Fitting a helical minibinder to Brachyspira FlgN

This site on FlgN, a flagellar biosynthesis protein from Brachyspira, posed a problem of mixed chemistry. Its long helices carried oily side chains interspersed with charged and polar ones, so a binder had to cover nonpolar surface without leaving polar groups buried and unpaired. Every structure and outcome described here was computed, and none came from a binding experiment.

The target sequence: MFNLYEELTKIEIILSKEIEVYKIILEDEERKVNSIIDTRLQDVHMYCDHQSEKMKEANELRKLRENITDLIILNKFPHLSQTATLSDIIRKIPLNKTAKISSLRLELVTLMARLKHLNKLAPKLFDEALDFFTDMKEVLNESKKVGYNNKGKEHLLNKRLSVLINKQV

The starting binder, 69 residues forming two helices and a tail: MSKAEKKRKKAKKRVKEFLEIAEEVEPIDPELAEVAREVAEFAKAFSKYLENFEENMELKKEFLDEDDD

Structure prediction before any mutation:
């Protein structure tokens, strides 16, 4: 037997769980970026793996929420578009029954915006890292070819590593 | 192919290249071989980061579709 307010309560619980998972995803993103900057390479692998697991959890929660939203549309709002969303349903339900859901949605959108902001730095970091790898390949191949001049090659390697580190700040 | 996927493939190619250089240099200059292996580890971690970045973009894409109504 269908009960609208019981299903809305399920959505509140799922949104609350999604928020907690996204907070963890944000923490991992910050730690991941800092680990790259600090060249703590094993930490990069660890935070990437943890974040991937949490992304799967977030996706599963979203699918559960979408299934409940679809059930509500089928039973109470069957004339809405097949693309109707939770936001569309909320506007048709009394505010005192949906205020918590609306607050949770806003918090989740805020967390997503923060994640998007952190990801804006990634393309520049990618280009700088790839340039560094190209430069290092050239230096290492020259060292093979020329034989021995460790002072000159060592100085150049140290200078290029320092430039990469400084650019990340 | 996405920009991130292209860069991830470049990073993976660099891992192989630096490991090959390390093998070639090991009998001549072991310290330089170690530098090449360290750079290979950096490229490997960066490739992992790019893979994770691609997953992040897919998650946001799905969620944003819901928020764009």
């Amino acid at each position: 037997m269908f009960n609208l307010y019981e299903e809305l309560t399920k959505i509140e619980i799922i949104l609350s769980k999604e928020i907690e998972v996204y907070k963890i995803i944000l923490e991992d993103e910050e730690r991941k970026v800092n680990s790259i900057i600090d060249t703590r390479l094993q930490d990069v692998h660890m935070y990437c793996d943890h974040q991937s697991e949490k992304m799967k959890e977030a996706n599963e929660l979203r699918k559960l929420r979408e299934n409940i939203t679809d059930l509500i549309i089928l039973n109470k709002f069957p004339h809405l578009s097949q693309t109707a969303t939770l936001s569309d349903i909320i506007r048709k339900i009394p505010l005192n029954k949906t205020a918590k859901i609306s607050s949770l949605r806003l918090e989740l959108v805020t967390l997503m915006a923060r994640l998007k902001h952190l990801n804006k730095l990634a393309p520049k970091l990618f280009d700088e890292a790839l340039d560094f790898f190209t430069d290092m390949k050239e230096v290492l191949n020259e060292s093979k070819k020329v034989g021995y001049n460790n002072k000159g090659k060592e100085h150049l390697l140290n200078k290029r590593l320092s430039v990469l580190i400084n650019k990340q700040v | 192919m996405s920009k991130a996927e292209k860069k991830r493939k470049k990073a993976k190619k660099r891992v192989k290249e630096f490991l090959e250089i390390a093998e070639e240099v090991e009998p001549i200059d072991p310290e330089l071989a170690e530098v090449a292996r360290e750079v290979a580890e950096f490229a490997k971690a960066f490739s992992k980061y790019l893979e994770n970045f691609e997953e992040n973009m897919e998650l946001k894409k799905e969620f944003l579709d819901e928020d764009d109504d």

Each round made substitutions in the incumbent, the best design up to that point. All substitutions were in the binder, and residues of the other chain are marked as target or FlgN residues.

Round 1, Glu24Asp/Asp69Tyr, was predicted to be harmless but no improvement, so the starting design stayed. On the first helix, the shorter Asp24 kept the salt bridge to target Lys144. At the tip of the tail, Tyr69 traded a hydrogen bond with target Thr85 for packing against target Met112, apparently an even exchange.

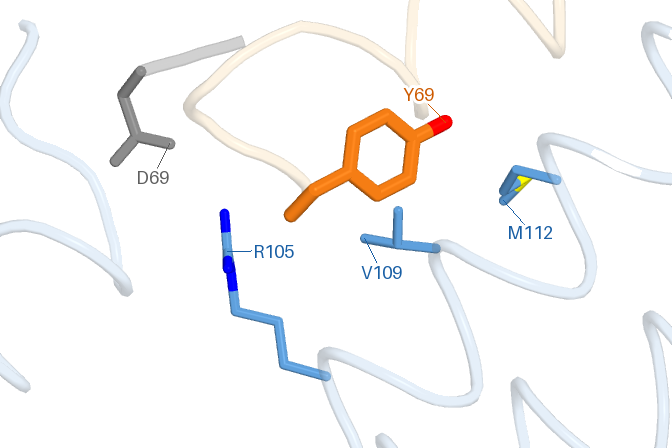
Asp69Tyr near target Arg105, Val109 and Met112, with the old binder overlaid on the new pose, the old side chain gray, the new one orange and target residues blue. The close-ups each come from a single predicted structure, whose polar contacts are dashed; the text counts only contacts that most of the models share.

In round 2, Phe18Leu/Val39Ile gave a far poorer predicted binder. Phe18 on the first helix had lain against target Phe133, Met136, Lys137 and Leu140, while Val39 reached the same phenylalanine from the second helix. The variant could not be placed reliably on FlgN. Both replacements were hydrophobic, which suggested that this patch also demanded a particular shape.

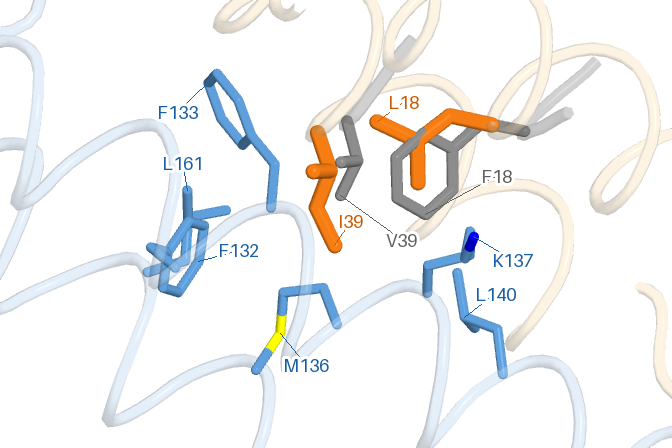
Phe18Leu and Val39Ile beside target Phe133, Met136, Lys137 and Leu140.

Lys7Arg/Leu50Ile, in round 3, was expected to help and became the incumbent. Arg7 kept the salt bridge to target Asp127 and the packing against Phe126 and Leu130, and also reached target Pro123. Ile50 met target Phe126 as leucine had. Arginine's longer reach and flat end may have covered this patch better, although neither substitution was tried alone.

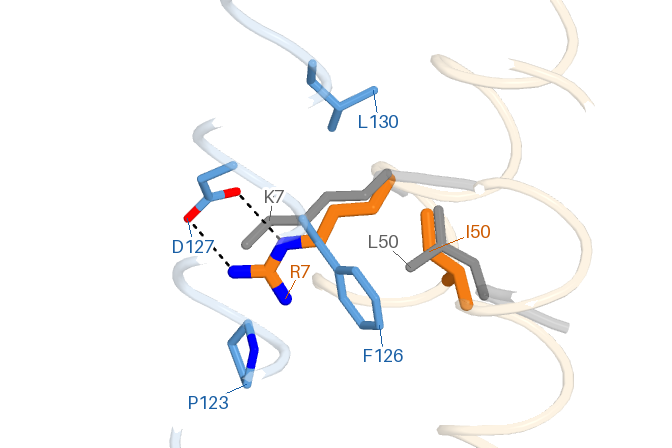
Lys7Arg and Leu50Ile with target Pro123, Phe126, Asp127 and Leu130.

Round 4 tried Lys10Ile/Phe63Ala, which was expected to make little difference and was not kept. Ile10 rested on target Leu130 just as lysine had. In the tail, Phe63 had contacted target Arg62, Leu108 and Met112, whereas alanine only grazed the methionine. The contacts did not explain why losing the ring was tolerated.

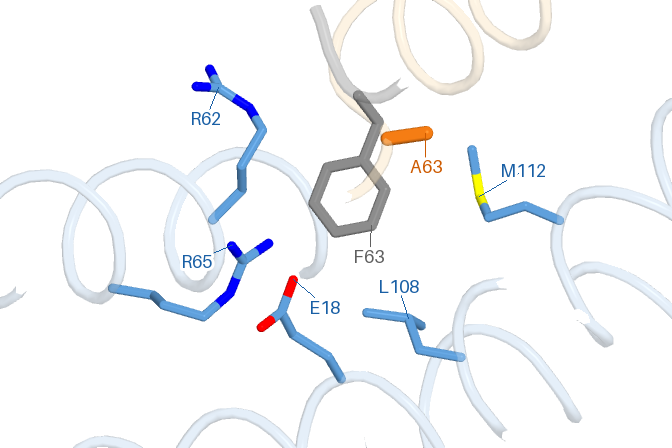
Phe63Ala among target Arg62, Arg65, Leu108 and Met112.

Ala36Leu, alone in round 5, was predicted to be very harmful. This second-helix alanine had scarcely reached target Leu140. Leucine packed against it, but the binder's Leu32 lost target Leu140 and Ser143, and its Val25 moved from target Lys144 to Tyr148. The larger side chain probably won its contact by crowding its neighbors out of theirs.

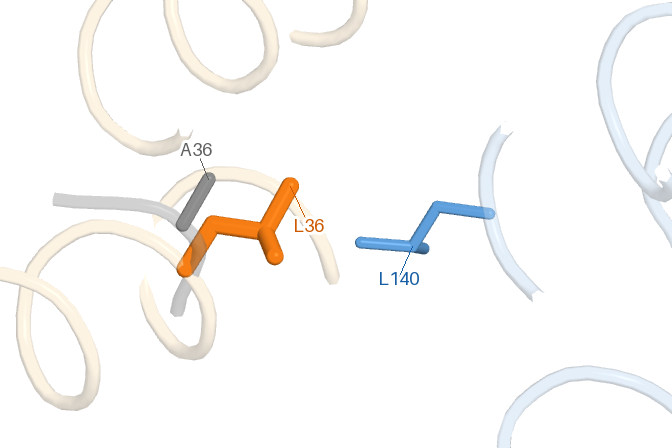
Ala36Leu next to target Leu140.

Round 6 brought Phe18Leu/Ala43Gln, which was expected to hurt badly. Phe18 and Ala43 had both touched target Phe133, and no dependable pose emerged without them. Glutamine may have been too large and polar for the alanine's place, but the substitution shared with round 2 cast suspicion on the loss of the aromatic ring.

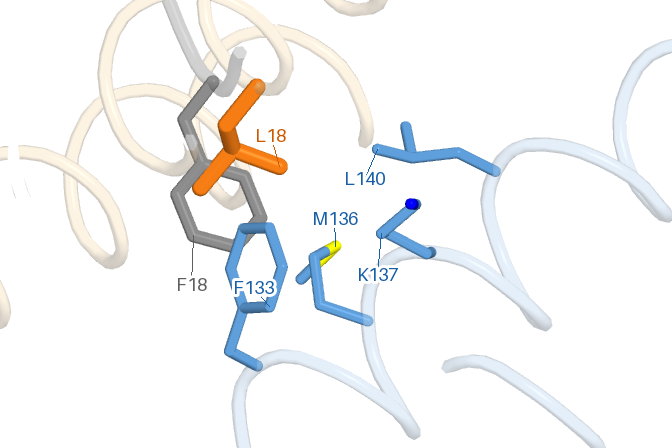
Phe18Leu facing target Phe133, Met136, Lys137 and Leu140.

With Phe18Tyr/Leu32Asp, round 7 produced a poorer predicted binder. Tyr18 preserved the ring's packing and added hydrogen bonding to the target backbone. Asp32 formed a salt bridge with target Lys153, but put a charge beside target Leu140, which the binder's Ile21 no longer touched. The new polar contacts may not have repaid the cost of taking those groups out of water.

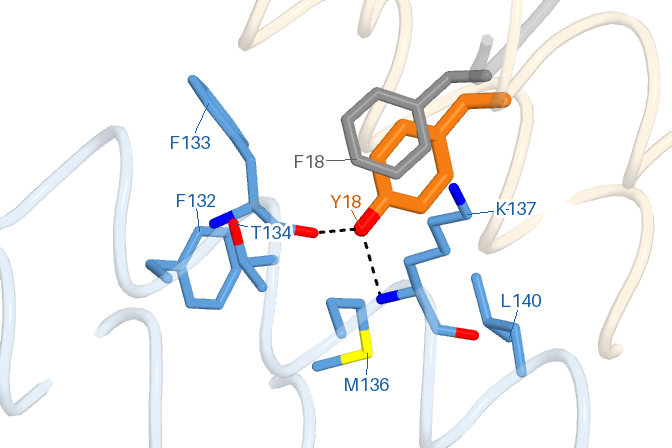
Phe18Tyr with target Phe133, Thr134, Met136, Lys137 and Leu140.

Round 8, Asn52Asp/Glu55Ala on the second helix, was predicted to be harmful. Asp52 kept a hydrogen bond to target Ser52 and gained a salt bridge to target Lys32, while Ala55 gave up the glutamate's bond to that serine. The binder shifted, and Arg7 came off target Phe126 and Leu130. New salt bridges seemed a poor substitute for that packing.

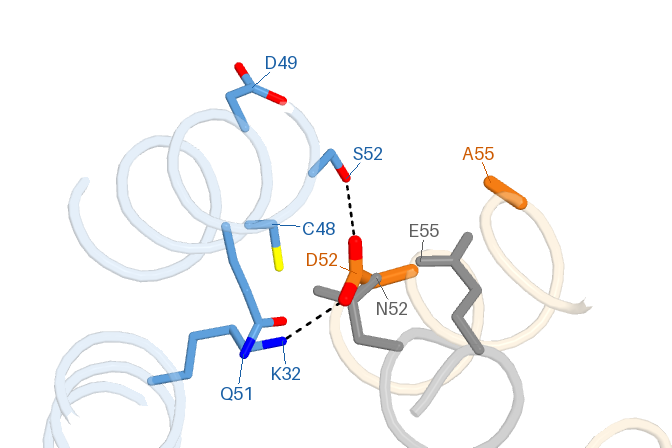
Asn52Asp and Glu55Ala near target Lys32, Cys48 and Ser52.

Glu55Lys/Lys60Arg was predicted to be neutral in round 9, leaving the incumbent in place. Lys55 merely brushed target Ser52, where glutamate had made a hydrogen bond. Near the end of the second helix, Arg60 lay against target Met112 instead of Lys116. A flat result like this could mean two negligible effects or two opposing ones.

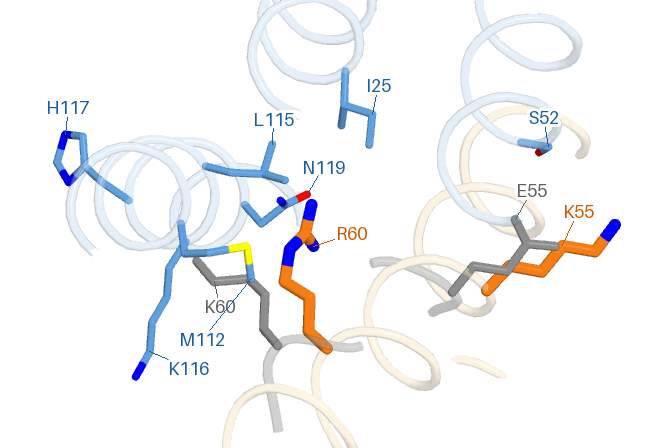
Glu55Lys and Lys60Arg with target Ser52, Met112, Leu115 and Lys116.

Round 10 took Lys60Arg by itself, and this better predicted binder became the incumbent. Arg60 kept the contact with target Lys116 and extended to Leu115, while the binder's Leu59 picked up target Tyr22. Here the credit belonged to arginine, perhaps for its broader packing surface. The comparison also implied that Glu55Lys had cancelled the benefit in round 9.

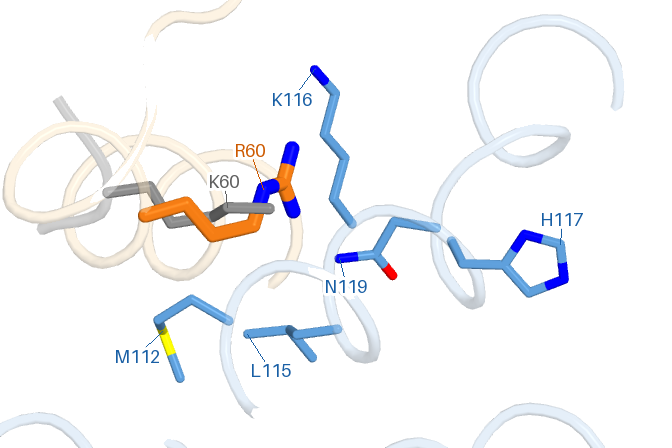
Lys60Arg beside target Met112, Leu115, Lys116 and Asn119.

Val25Gln/Glu55Tyr, the pair in round 11, was expected to hurt. Gln25 added a hydrogen bond to target Lys144, and Tyr55 bonded to target Lys56 in place of Ser52. However, the binder moved, pulling Arg7 off target Phe126 and both Arg7 and Lys10 off target Leu130. As in round 8, reasonable local contacts came with lost packing farther away.

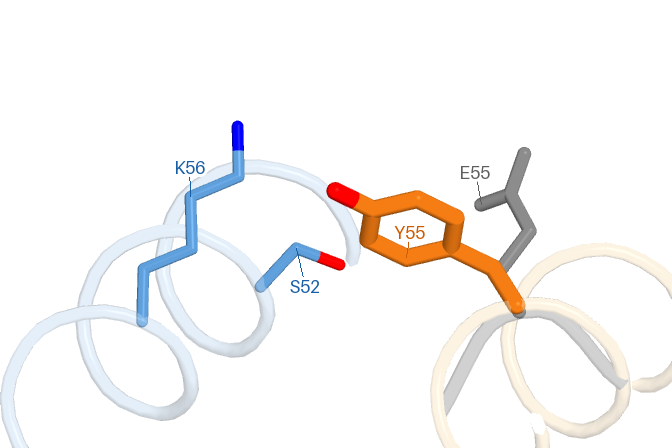
Glu55Tyr near target Ser52 and Lys56, with the old binder overlaid on the new pose.

In round 12, Phe42Tyr/Tyr49Asn was expected neither to help nor to hurt, and it was not carried forward. Tyr42 left target Phe132 and Phe133 for Gln42 and His45 of FlgN. Asn49 replaced packing against target Lys32, Ile36 and Phe126 with hydrogen bonds to target Lys32 and Gln51. Because the binder adopted a different pose, the tie said little about what the original arrangement could tolerate.

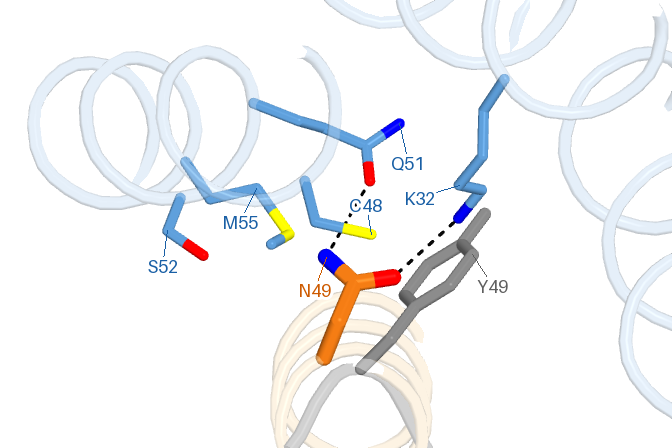
Tyr49Asn near target Lys32, Cys48 and Gln51, with the old binder overlaid on the new pose.

Round 13 tested Tyr49Gln/Glu55Ile, a much poorer predicted binder. Gln49 made a hydrogen bond to target Glu29 but lost the tyrosine's packing, and Ile55 kept target Met55 without the bond to Ser52. The pose slid, and Arg7 lost target Pro123, Phe126 and Leu130. The ring, the hydrogen bond or both had probably helped hold the helices in register.

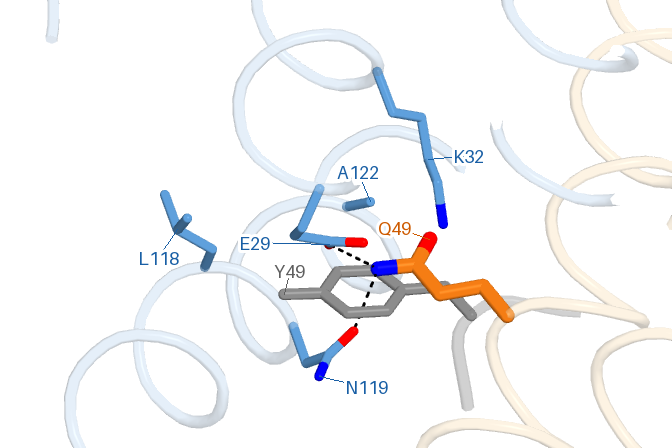
Tyr49Gln near target Glu29, Lys32 and Asn119, with the old binder overlaid on the new pose.

Phe46Val/Asn56Gln, in round 14, was predicted to be helpful, and both substitutions entered the incumbent. Val46 retained target Ala129 and Phe133 while giving up Ile36, Leu125 and Phe126. Gln56, one methylene longer than asparagine, kept the hydrogen bond to target Glu29 and added bonds to target Gln51 and Asn119. That wider network was a plausible source of the gain, though a smaller residue at position 46 may also have eased the fit.

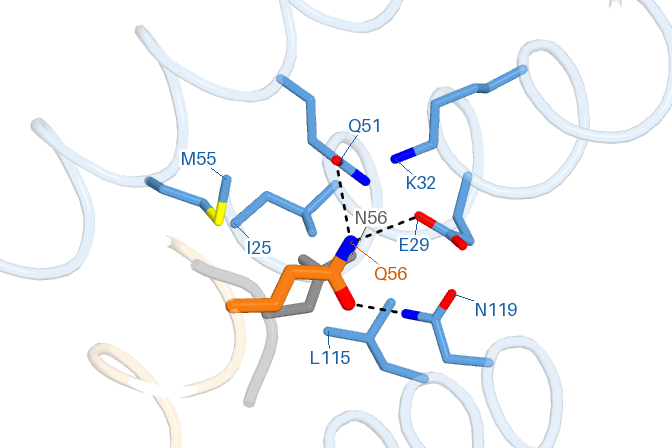
Asn56Gln among target Glu29, Gln51, Met55 and Asn119.

Round 15 introduced Tyr49Asp/Glu55Met, which was expected to hurt severely. Asp49 paired with target Lys32 and still touched Phe126, but lost target Ile36 and sat close to the negative Glu29 of FlgN. Met55 on the binder lacked the hydrogen bond to target Ser52. The pose shifted again, with Arg7 and Lys10 leaving target Leu130. Charge repulsion may have compounded the loss of the ring.

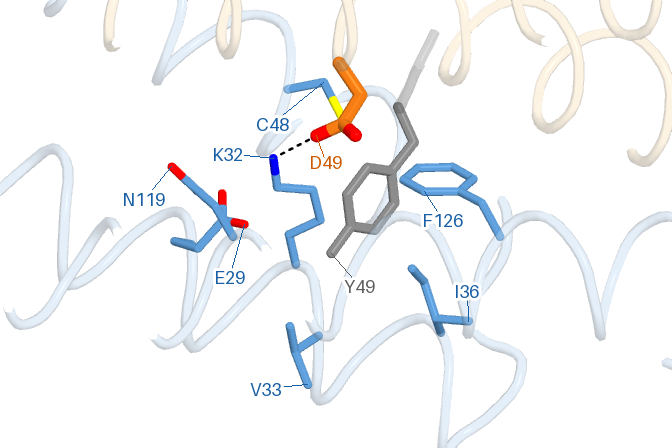
Tyr49Asp with target Glu29, Lys32, Ile36 and Phe126.

For round 16, Glu41Asp/Phe63Met was predicted to be harmful. Position 41 hardly met the target with either acid. Met63 held on to target Leu108 and Met112 but lost Tyr22, Val109 and a backbone hydrogen bond to target Arg65. Those losses were an uncertain explanation, since alanine had been tolerated there in round 4. Aspartate's weaker helix preference may also have mattered.

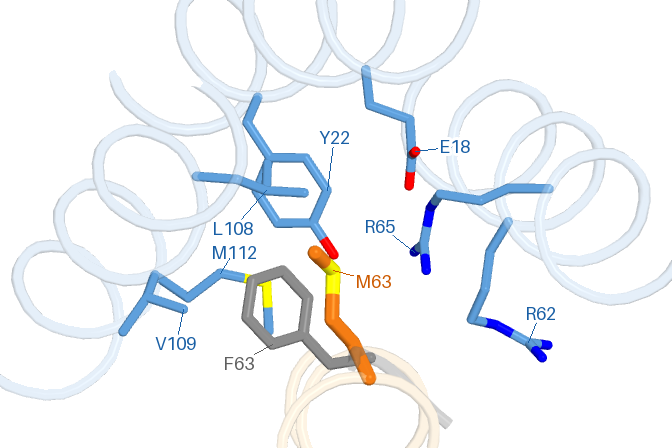
Phe63Met among target Tyr22, Arg65, Leu108, Val109 and Met112.

Ala11Met/Glu17Arg made round 17 a far poorer predicted binder. Met11 packed against target Leu130 and Phe133, where alanine had made only glancing contact. Arg17 found a hydrogen bond to target Asn141, but gave up the salt bridge to target Lys137 and brought a positive charge near target Lys144. The charge reversal looked the likelier culprit, though crowding by methionine could not be excluded.

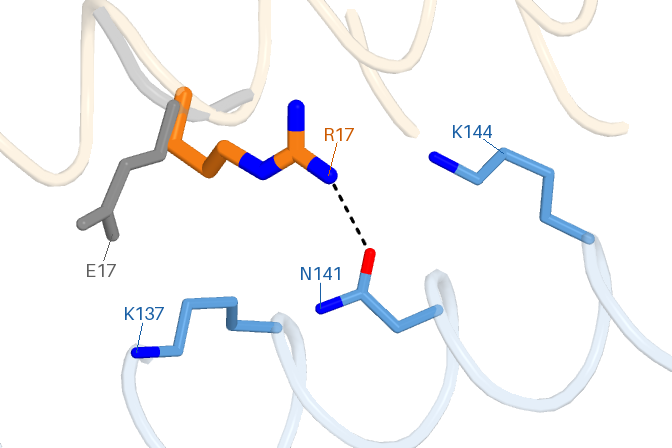
Glu17Arg beside target Lys137, Asn141 and Lys144.

Round 18, Glu62Trp/Asp69Asn, was predicted to be harmless without displacing the incumbent. Trp62 still lay against target Arg62, shedding both a backbone hydrogen bond to it and an unfavorable approach to target Glu66. Asn69 just skimmed target Lys116, where aspartate had had no stable partner. Small gains and losses may have balanced at this edge.

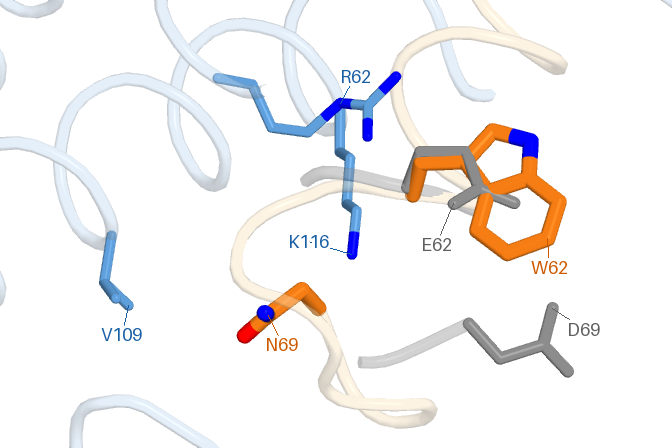
Glu62Trp and Asp69Asn with target Arg62, Val109 and Lys116.

In round 19, Phe18Asp/Asp65Asn was expected to hurt greatly. Of the phenylalanine's broad packing, Asp18 retained only a faint touch on target Leu140, and the binder's Arg14 lost its hydrogen bond to target Thr134. In the tail, Asn65 loosened a contact with target Thr85. Placing a short, charged side chain over an oily patch was most likely the larger problem.

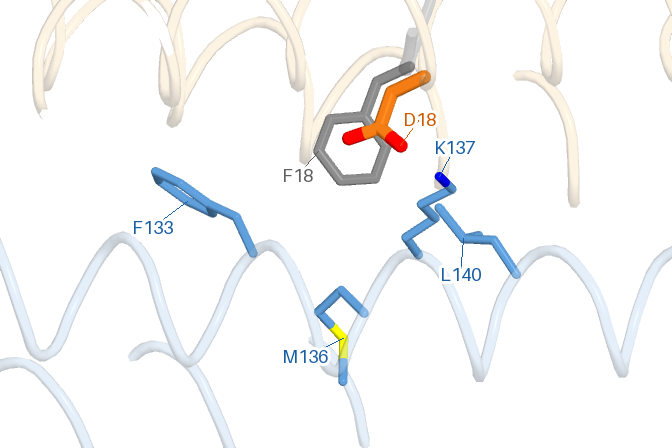
Phe18Asp facing target Phe133, Met136, Lys137 and Leu140.

The best design overall was the incumbent from round 14, carrying Lys7Arg/Phe46Val/Leu50Ile/Asn56Gln/Lys60Arg. It was a far better predicted binder than the starting design, and its interface was modelled with confidence.

Its sequence: MSKAEKRRKKAKKRVKEFLEIAEEVEPIDPELAEVAREVAEFAKAVSKYIENFEEQMELRKEFLDEDDD

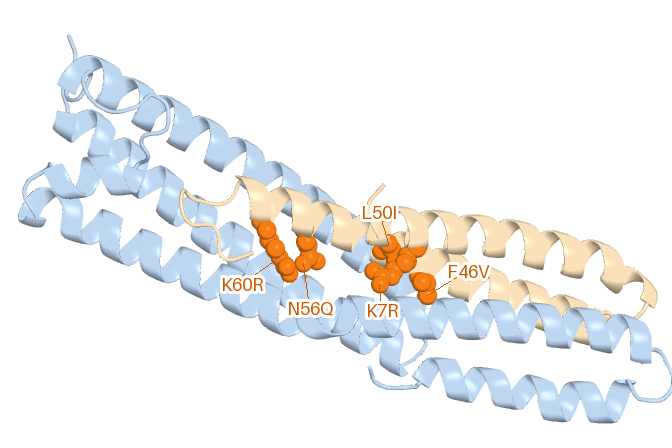
The whole final complex, with FlgN pale blue, the binder pale orange and the side chains that differ from the start as orange spheres.

Taken together, the predictions favored a closely fitted nonpolar cover for target Phe133, Met136 and Leu140. In the binder, that meant phenylalanine at 18, supported by Leu32, Val39 and Ala43, with a small residue at 36. Every design that replaced Phe18 fared worse, although each carried a second substitution. Around target Phe126 and Leu130, the preferred arrangement had Arg7, Tyr49 and Ile50, with valine sufficient at 46. The favored polar residues were glutamate at 17 opposite target Lys137, Asn52 and Glu55 bonding to target Ser52, glutamine at 56 linking several target side chains, and arginine at 60, the only gain isolated by a single substitution.

The predictions argued against extra bulk at binder position 36 and, less directly, against acids at 18, 32 or 49, a positive charge at 17, and replacement of Glu55. Binder positions 62 and 69 appeared more forgiving. Above all, a new hydrogen bond or salt bridge was not expected to help when it came at the price of packing along the target's hydrophobic stripe from Phe126 to Leu140.